Interviewer: The target is the phage head closure protein from Pyruvatibacter.

Target sequence: MTQLYALRPGQLRKRLVLETPIDASDGGGGTTRSWQVATSFWGAVTPLAAGPGIDAEQPGGTVRYRVTCRHRTDIRPGHRLRNGTQTLRVDAVLDPDGTRRWTEARCHEHQP

Starting minibinder: MDFAKKYGLKKVITYYIPKNNLGAVLVIFKDGSTDEDTMSWEYLKDHPDEVAEDMIEDSLEYYKEEQ

Here is the predicted structure of the unmutated complex.
Amino acid sequence: MTQLYALRPGQLRKRLVLETPIDASDGGGGTTRSWQVATSFWGAVTPLAAGPGIDAEQPGGTVRYRVTCRHRTDIRPGHRLRNGTQTLRVDAVLDPDGTRRWTEARCHEHQP
Amino acid sequence: MDFAKKYGLKKVITYYIPKNNLGAVLVIFKDGSTDEDTMSWEYLKDHPDEVAEDMIEDSLEYYKEEQ
């Protein structure tokens, strides 16, 4: 019985924009990446614990987020989710309760 | 059930977006303002009433907070 979806974090109140990467040659043997707006949707953005506390010398550190939305298959690792000025980079996507009614994206944001 | 009547809305429209194989639910309030969400078409198609009602309840909470 799956009538209660405890994984819904209250309300899907953030308007999120899905961006997908476009890689292009830079003429010097490398690539440059730009981002294409794909679609928008309602989601919940929930901070998780700060990044793993690793010793890496990263500017500003990493904050992890759970994004919950109605089920969809177009969000993939390597994509971005925009929440206003906040940019969330998708690390993993899962079906949080196995019912194919919700999608959870595990994301991170690099602090400036 | 007629969700527009149940919830006092002008109209509720569900539709398919072919580009990304998405479904959408569009809520139109009686004052003409709108709200919309997207999701996989398969699950909108298979659970239309549940998805629509859930989306409508979210939309109404936003709408009432803005009044």

Designer: Every structure and effect here is computed, and none has been confirmed by experiment.

Interviewer: If the binder carried D35N, in strand 3, would its predicted binding get stronger?

Designer: No, it would weaken. Asparagine keeps the hydrogen bond to target W42 but no longer rests against its ring, and binder Y43 loses contact with target H71.

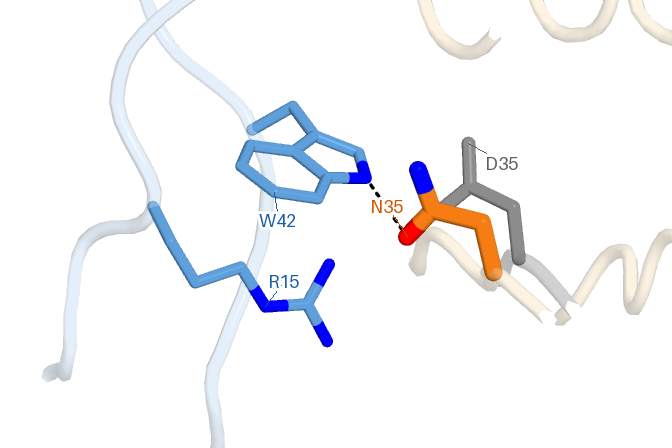
D35N near target R15 and W42, with the old side chain gray, the new one orange and target residues blue. The close-ups each come from a single predicted structure, whose polar contacts are dashed; the discussion ignores those that don't recur across predictions.

Interviewer: Is L22V, in strand 2, predicted to strengthen or weaken binding?

Designer: Neither; it stays about the same. Leucine lies against target T39, while the shorter valine only grazes target R72 and D74, so the T39 contact seems dispensable.

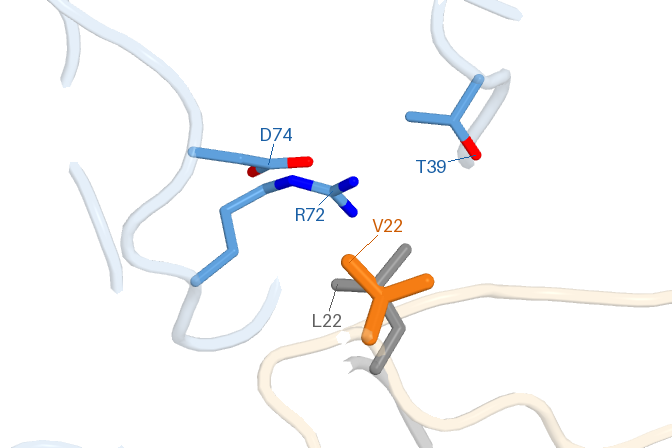
L22V near target T39, R72 and D74.

Interviewer: Is Y43K, in helix 2, expected to enhance or reduce affinity?

Designer: It is expected to reduce it greatly. Tyrosine leans on target H71, whereas the lysine mutant cannot be placed reliably. Losing the ring or adding positive charge near target arginines could be responsible.

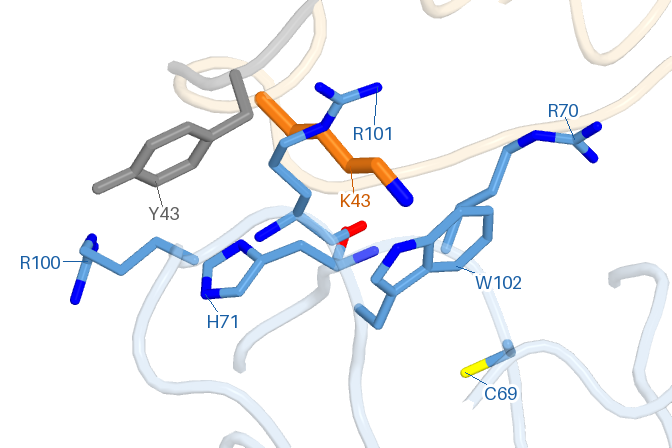
Y43K laid onto the parent's pose, near target H71, R100 and R101.

Interviewer: Tell me what D58Y, in helix 3, does to predicted affinity.

Designer: It lowers it sharply. Tyrosine meets target P9 and G10 and hydrogen-bonds to the target's L12 backbone, but aspartate's salt bridges to target R8 and R70 vanish. Binder L22, Y43 and E50 also lose contacts.

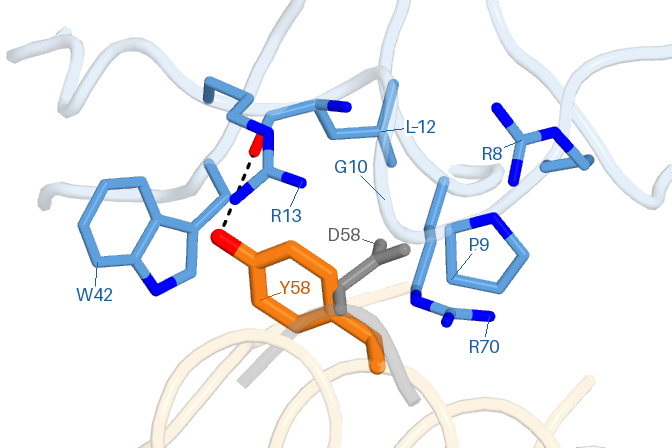
D58Y near target R8, P9, G10, L12 and R70.

Interviewer: Describe the change in predicted affinity from T38V, in strand 3.

Designer: It falls steeply. Threonine hydrogen-bonds to target R72 and the target's S40 backbone. Valine is similar in shape but lacks the hydroxyl, which probably matters, although the mutant's binding position is uncertain.

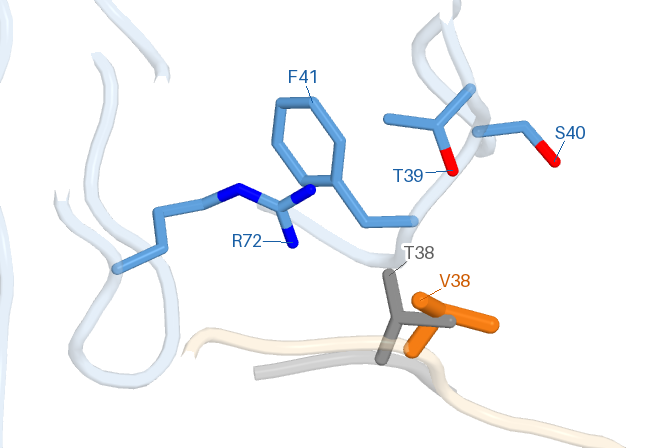
T38V laid onto the parent's pose, near target S40 and R72.

Interviewer: With Y62R, in helix 3, would predicted binding get stronger?

Designer: Yes, it would, and this mutant becomes the parent. Tyrosine sits against target R13; arginine instead lies against target W42 and hydrogen-bonds to the target's L12 backbone. A flexible polar chain may fit here more easily than a ring.

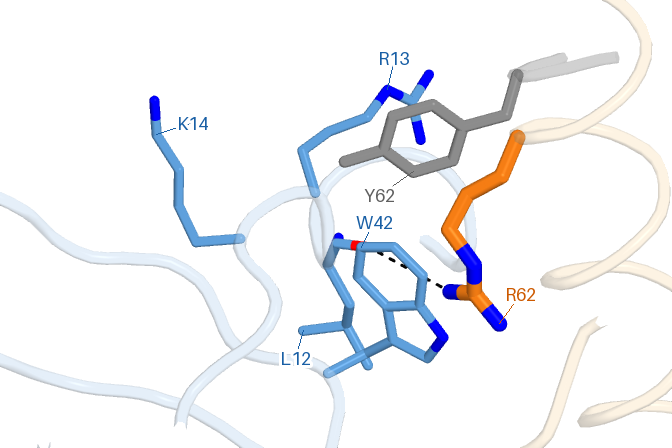
Y62R near target L12, R13 and W42.

Interviewer: Is D35P predicted to strengthen or weaken binding?

Designer: To weaken it greatly. The hydrogen bond and packing with target W42 both disappear, and new contacts from binder S40, E57 and D58 do not compensate. Proline, lacking a backbone NH, may also disturb the strand.

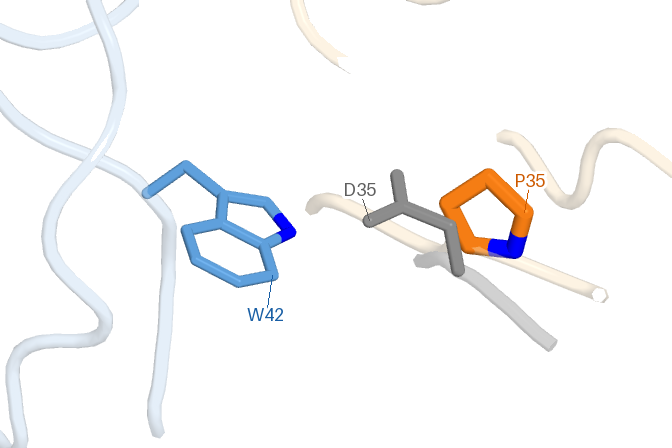
D35P near target W42.

Interviewer: Is E36Q, in strand 3, expected to enhance or reduce affinity?

Designer: It is expected to enhance it, so the parent is now Y62R+E36Q. Both residues hydrogen-bond through their backbone to target R15 and W42, so the contacts do not explain the gain.

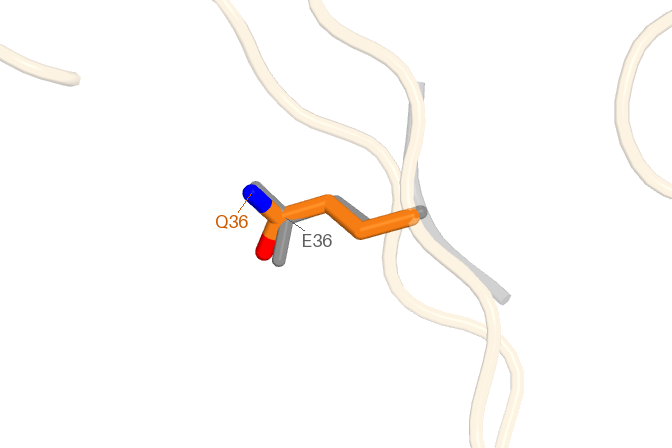
E36Q, with no target residue close enough to be drawn.

Interviewer: What does D37E, in strand 3, do to predicted affinity?

Designer: It lowers it a great deal. Glutamate keeps the contacts with target W42 and still touches target R70, but the salt bridge is gone, as is binder M55's contact with that arginine. The charge is unchanged, so length appears critical.

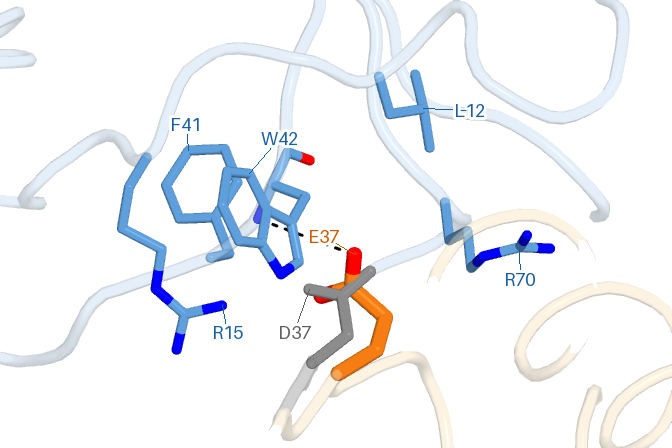
D37E near target W42 and R70.

Interviewer: How does predicted affinity change with R62Q?

Designer: It holds about steady, and the parent keeps arginine. Glutamine stays against target W42 without bonding to target L12, suggesting that bond is optional. Binder D54 and D58 gain salt bridges to target R8, perhaps offsetting contacts lost at target P9 and G10.

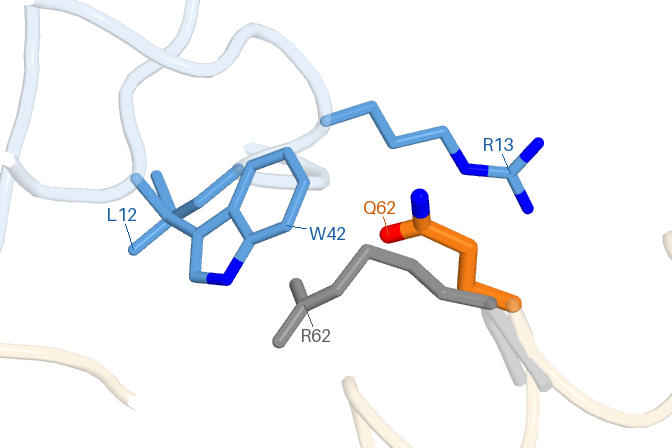
R62Q near target L12, R13 and W42.

Interviewer: If the binder carried D37R, would predicted binding strengthen?

Designer: No, it would weaken severely, and no dependable bound structure emerges. Aspartate pairs with target R70, so a longer, positive side chain probably replaces that attraction with repulsion.

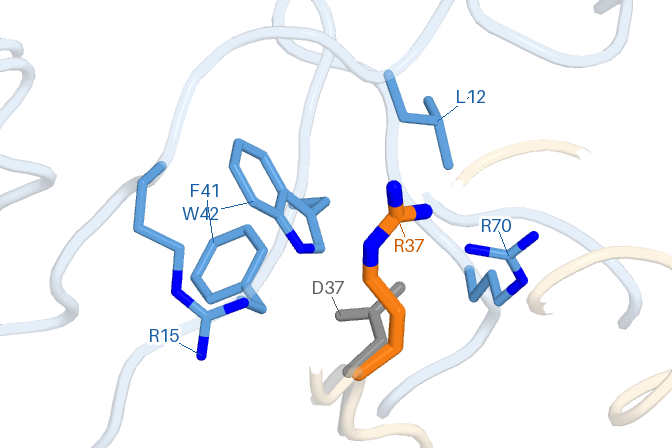
D37R laid onto the parent's pose, near target W42 and R70.

Interviewer: Is D58V predicted to strengthen or weaken binding?

Designer: To weaken it substantially. Valine touches target P9 and G10, but cannot reproduce aspartate's hydrogen bond to the G10 backbone or its salt bridge to target R70. Binder D54 and M55 also lose their hold on that arginine.

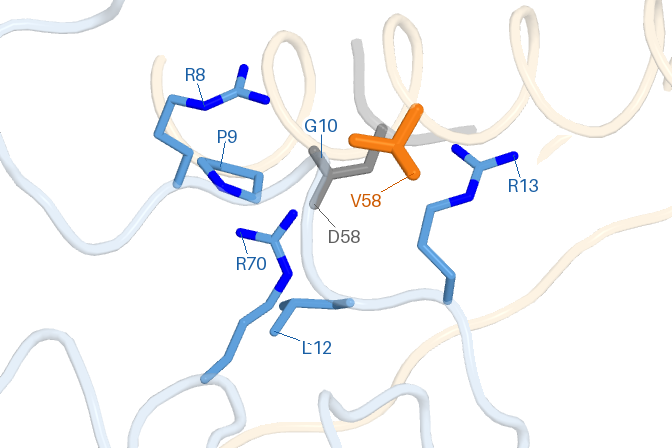
D58V near target P9, G10 and R70.

Interviewer: Is S40T, in the binder's strand 3, expected to enhance or reduce affinity?

Designer: It is expected to reduce it. Threonine keeps serine's contacts with target H71 and adds hydrogen bonds there. However, binder L22 leaves target T39, and binder T38 loses its bond to the target's S40 backbone. The extra methyl may shift the strand.

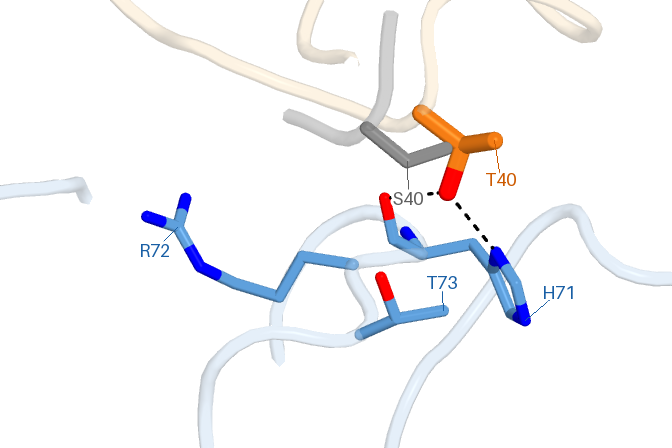
S40T near target H71, R72 and T73.

Interviewer: Tell me what D54L, in helix 3, does to modelled affinity.

Designer: It lowers it sharply. Aspartate forms a salt bridge with target R101 and a backbone hydrogen bond to target R70; leucine merely rests against target P9 and R70. The damage seems to spread, as binder D35 releases target W42 and binder D37 loses its salt bridge.

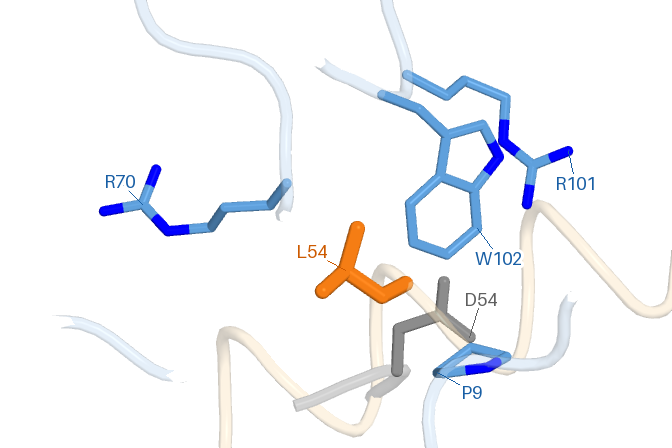
D54L near target P9, R70 and R101.

Interviewer: Describe the change in predicted affinity from L22V on the current parent.

Designer: It holds about steady again, so leucine stays. Valine only brushes target T39, R72 and D74, and binder D58 loses contact with target P9, at little apparent cost.

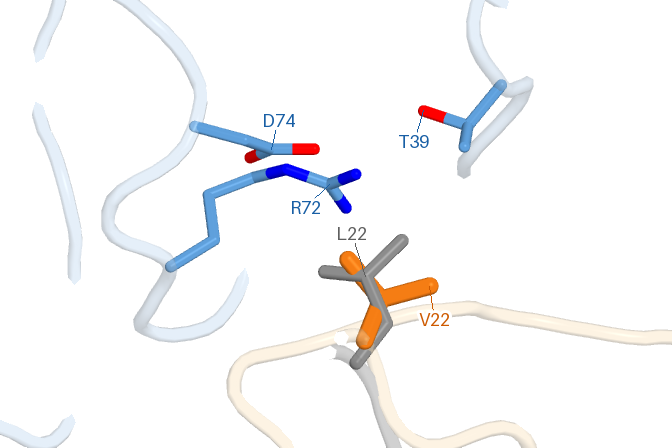
L22V near target T39, R72 and D74.

Interviewer: With E61W, in helix 3, would predicted binding get stronger?

Designer: No, it would weaken. Tryptophan lies against target G10 and R13, but gives up glutamate's hydrogen bond to the former's backbone and salt bridge to the latter. Other contacts rearrange, and binder D37 loses its salt bridge. Bulk seems a poor substitute for these polar links.

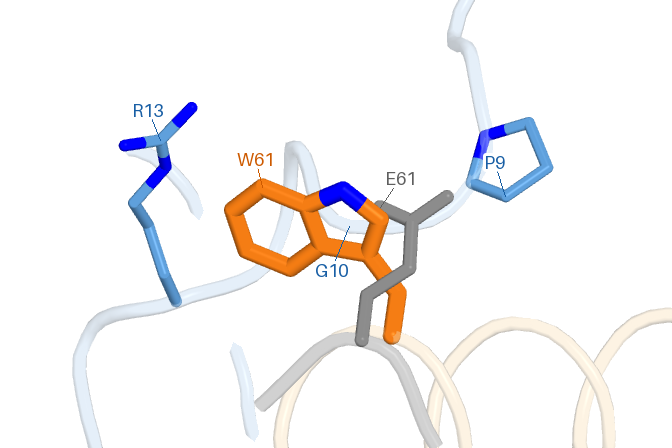
E61W near target P9, G10 and R13.

Interviewer: Is Y43F predicted to strengthen or weaken binding?

Designer: Neither appreciably, and the parent keeps tyrosine. Both rings sit against target H71 and R101, though binder E61 loses its packing with target G10. Alongside Y43K, this suggests that the ring matters more than its hydroxyl.

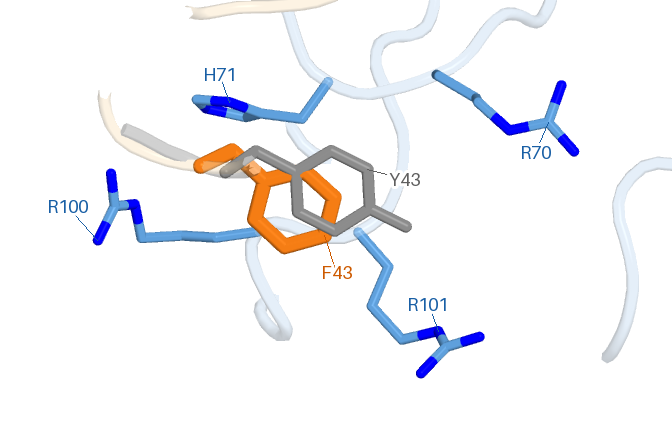
Y43F near target H71 and R101.

Interviewer: Is D58I expected to enhance or reduce affinity?

Designer: It is expected to reduce it greatly. Isoleucine reaches target P9, G10 and L12 but, like tyrosine and valine, forfeits the salt bridge to target R70. Nonpolar contact apparently cannot replace that pairing.

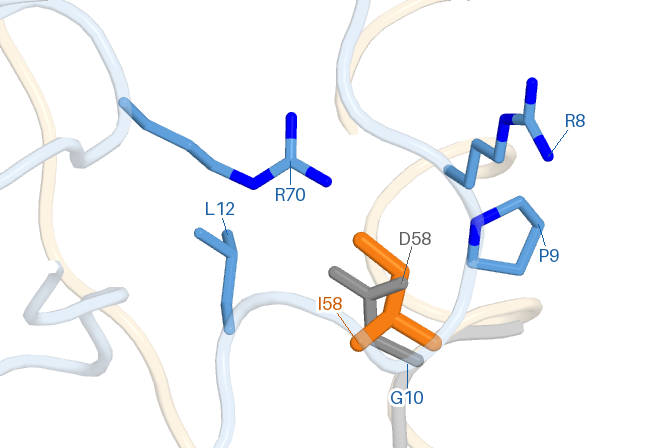
D58I near target P9, G10, L12 and R70.

Interviewer: What does R62F do to predicted affinity?

Designer: It lowers it steeply. Phenylalanine touches target R13 and W42 without bonding to target L12, but glutamine lacks that bond too and is tolerated. More likely the rigid ring unsettles its neighbours: binder E65 loses its salt bridge to target R13, and binder E61 its packing with target G10.

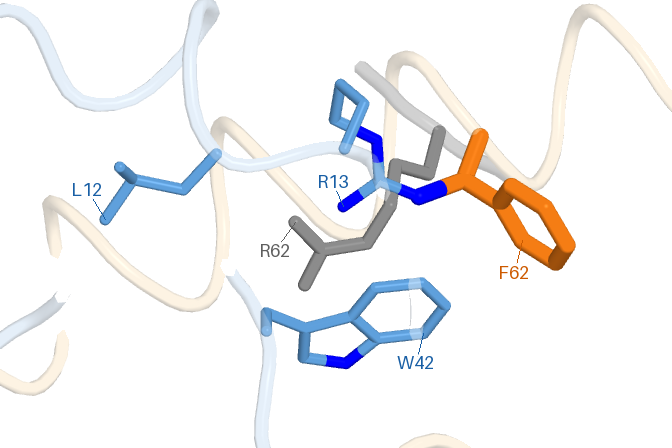
R62F near target L12, R13 and W42.

Interviewer: Which design comes out best overall?

Designer: Y62R+E36Q, which is predicted to bind far better than the starting design and has a confidently modelled interface.

Its sequence: MDFAKKYGLKKVITYYIPKNNLGAVLVIFKDGSTDQDTMSWEYLKDHPDEVAEDMIEDSLERYKEEQ

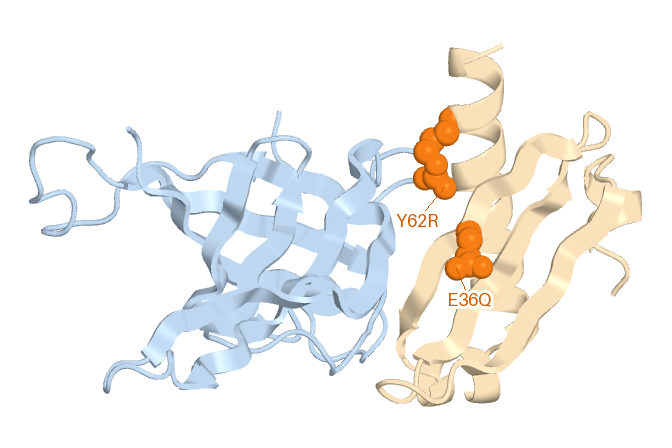
The final complex, with the target pale blue, the binder pale orange and the Y62R+E36Q side chains as orange spheres.

Interviewer: What does this target want from a binder?

Designer: The predictions favor a closely fitted polar strand and an acidic helix facing the target's arginines. In binder strand 3, they favor D35 against target W42, the short acid D37 paired with target R70, and the hydroxyl of T38 near target S40 and R72. Serine beats threonine at binder position 40, and glutamine beats glutamate at 36, for unclear reasons.

In helix 3, they favor the acids D54, D58 and E61, paired with target R101, R70 and R13 respectively, and flexible, polar arginine or glutamine at 62. Binder position 43 suits an aromatic ring, while 22 accepts leucine or valine.

They disfavor hydrophobic replacements for those helix acids, positive charge at 37 or 43, proline at 35 and aromatic rings at 62. Even conservative swaps at binder positions 35, 37, 38 and 40 cost predicted affinity.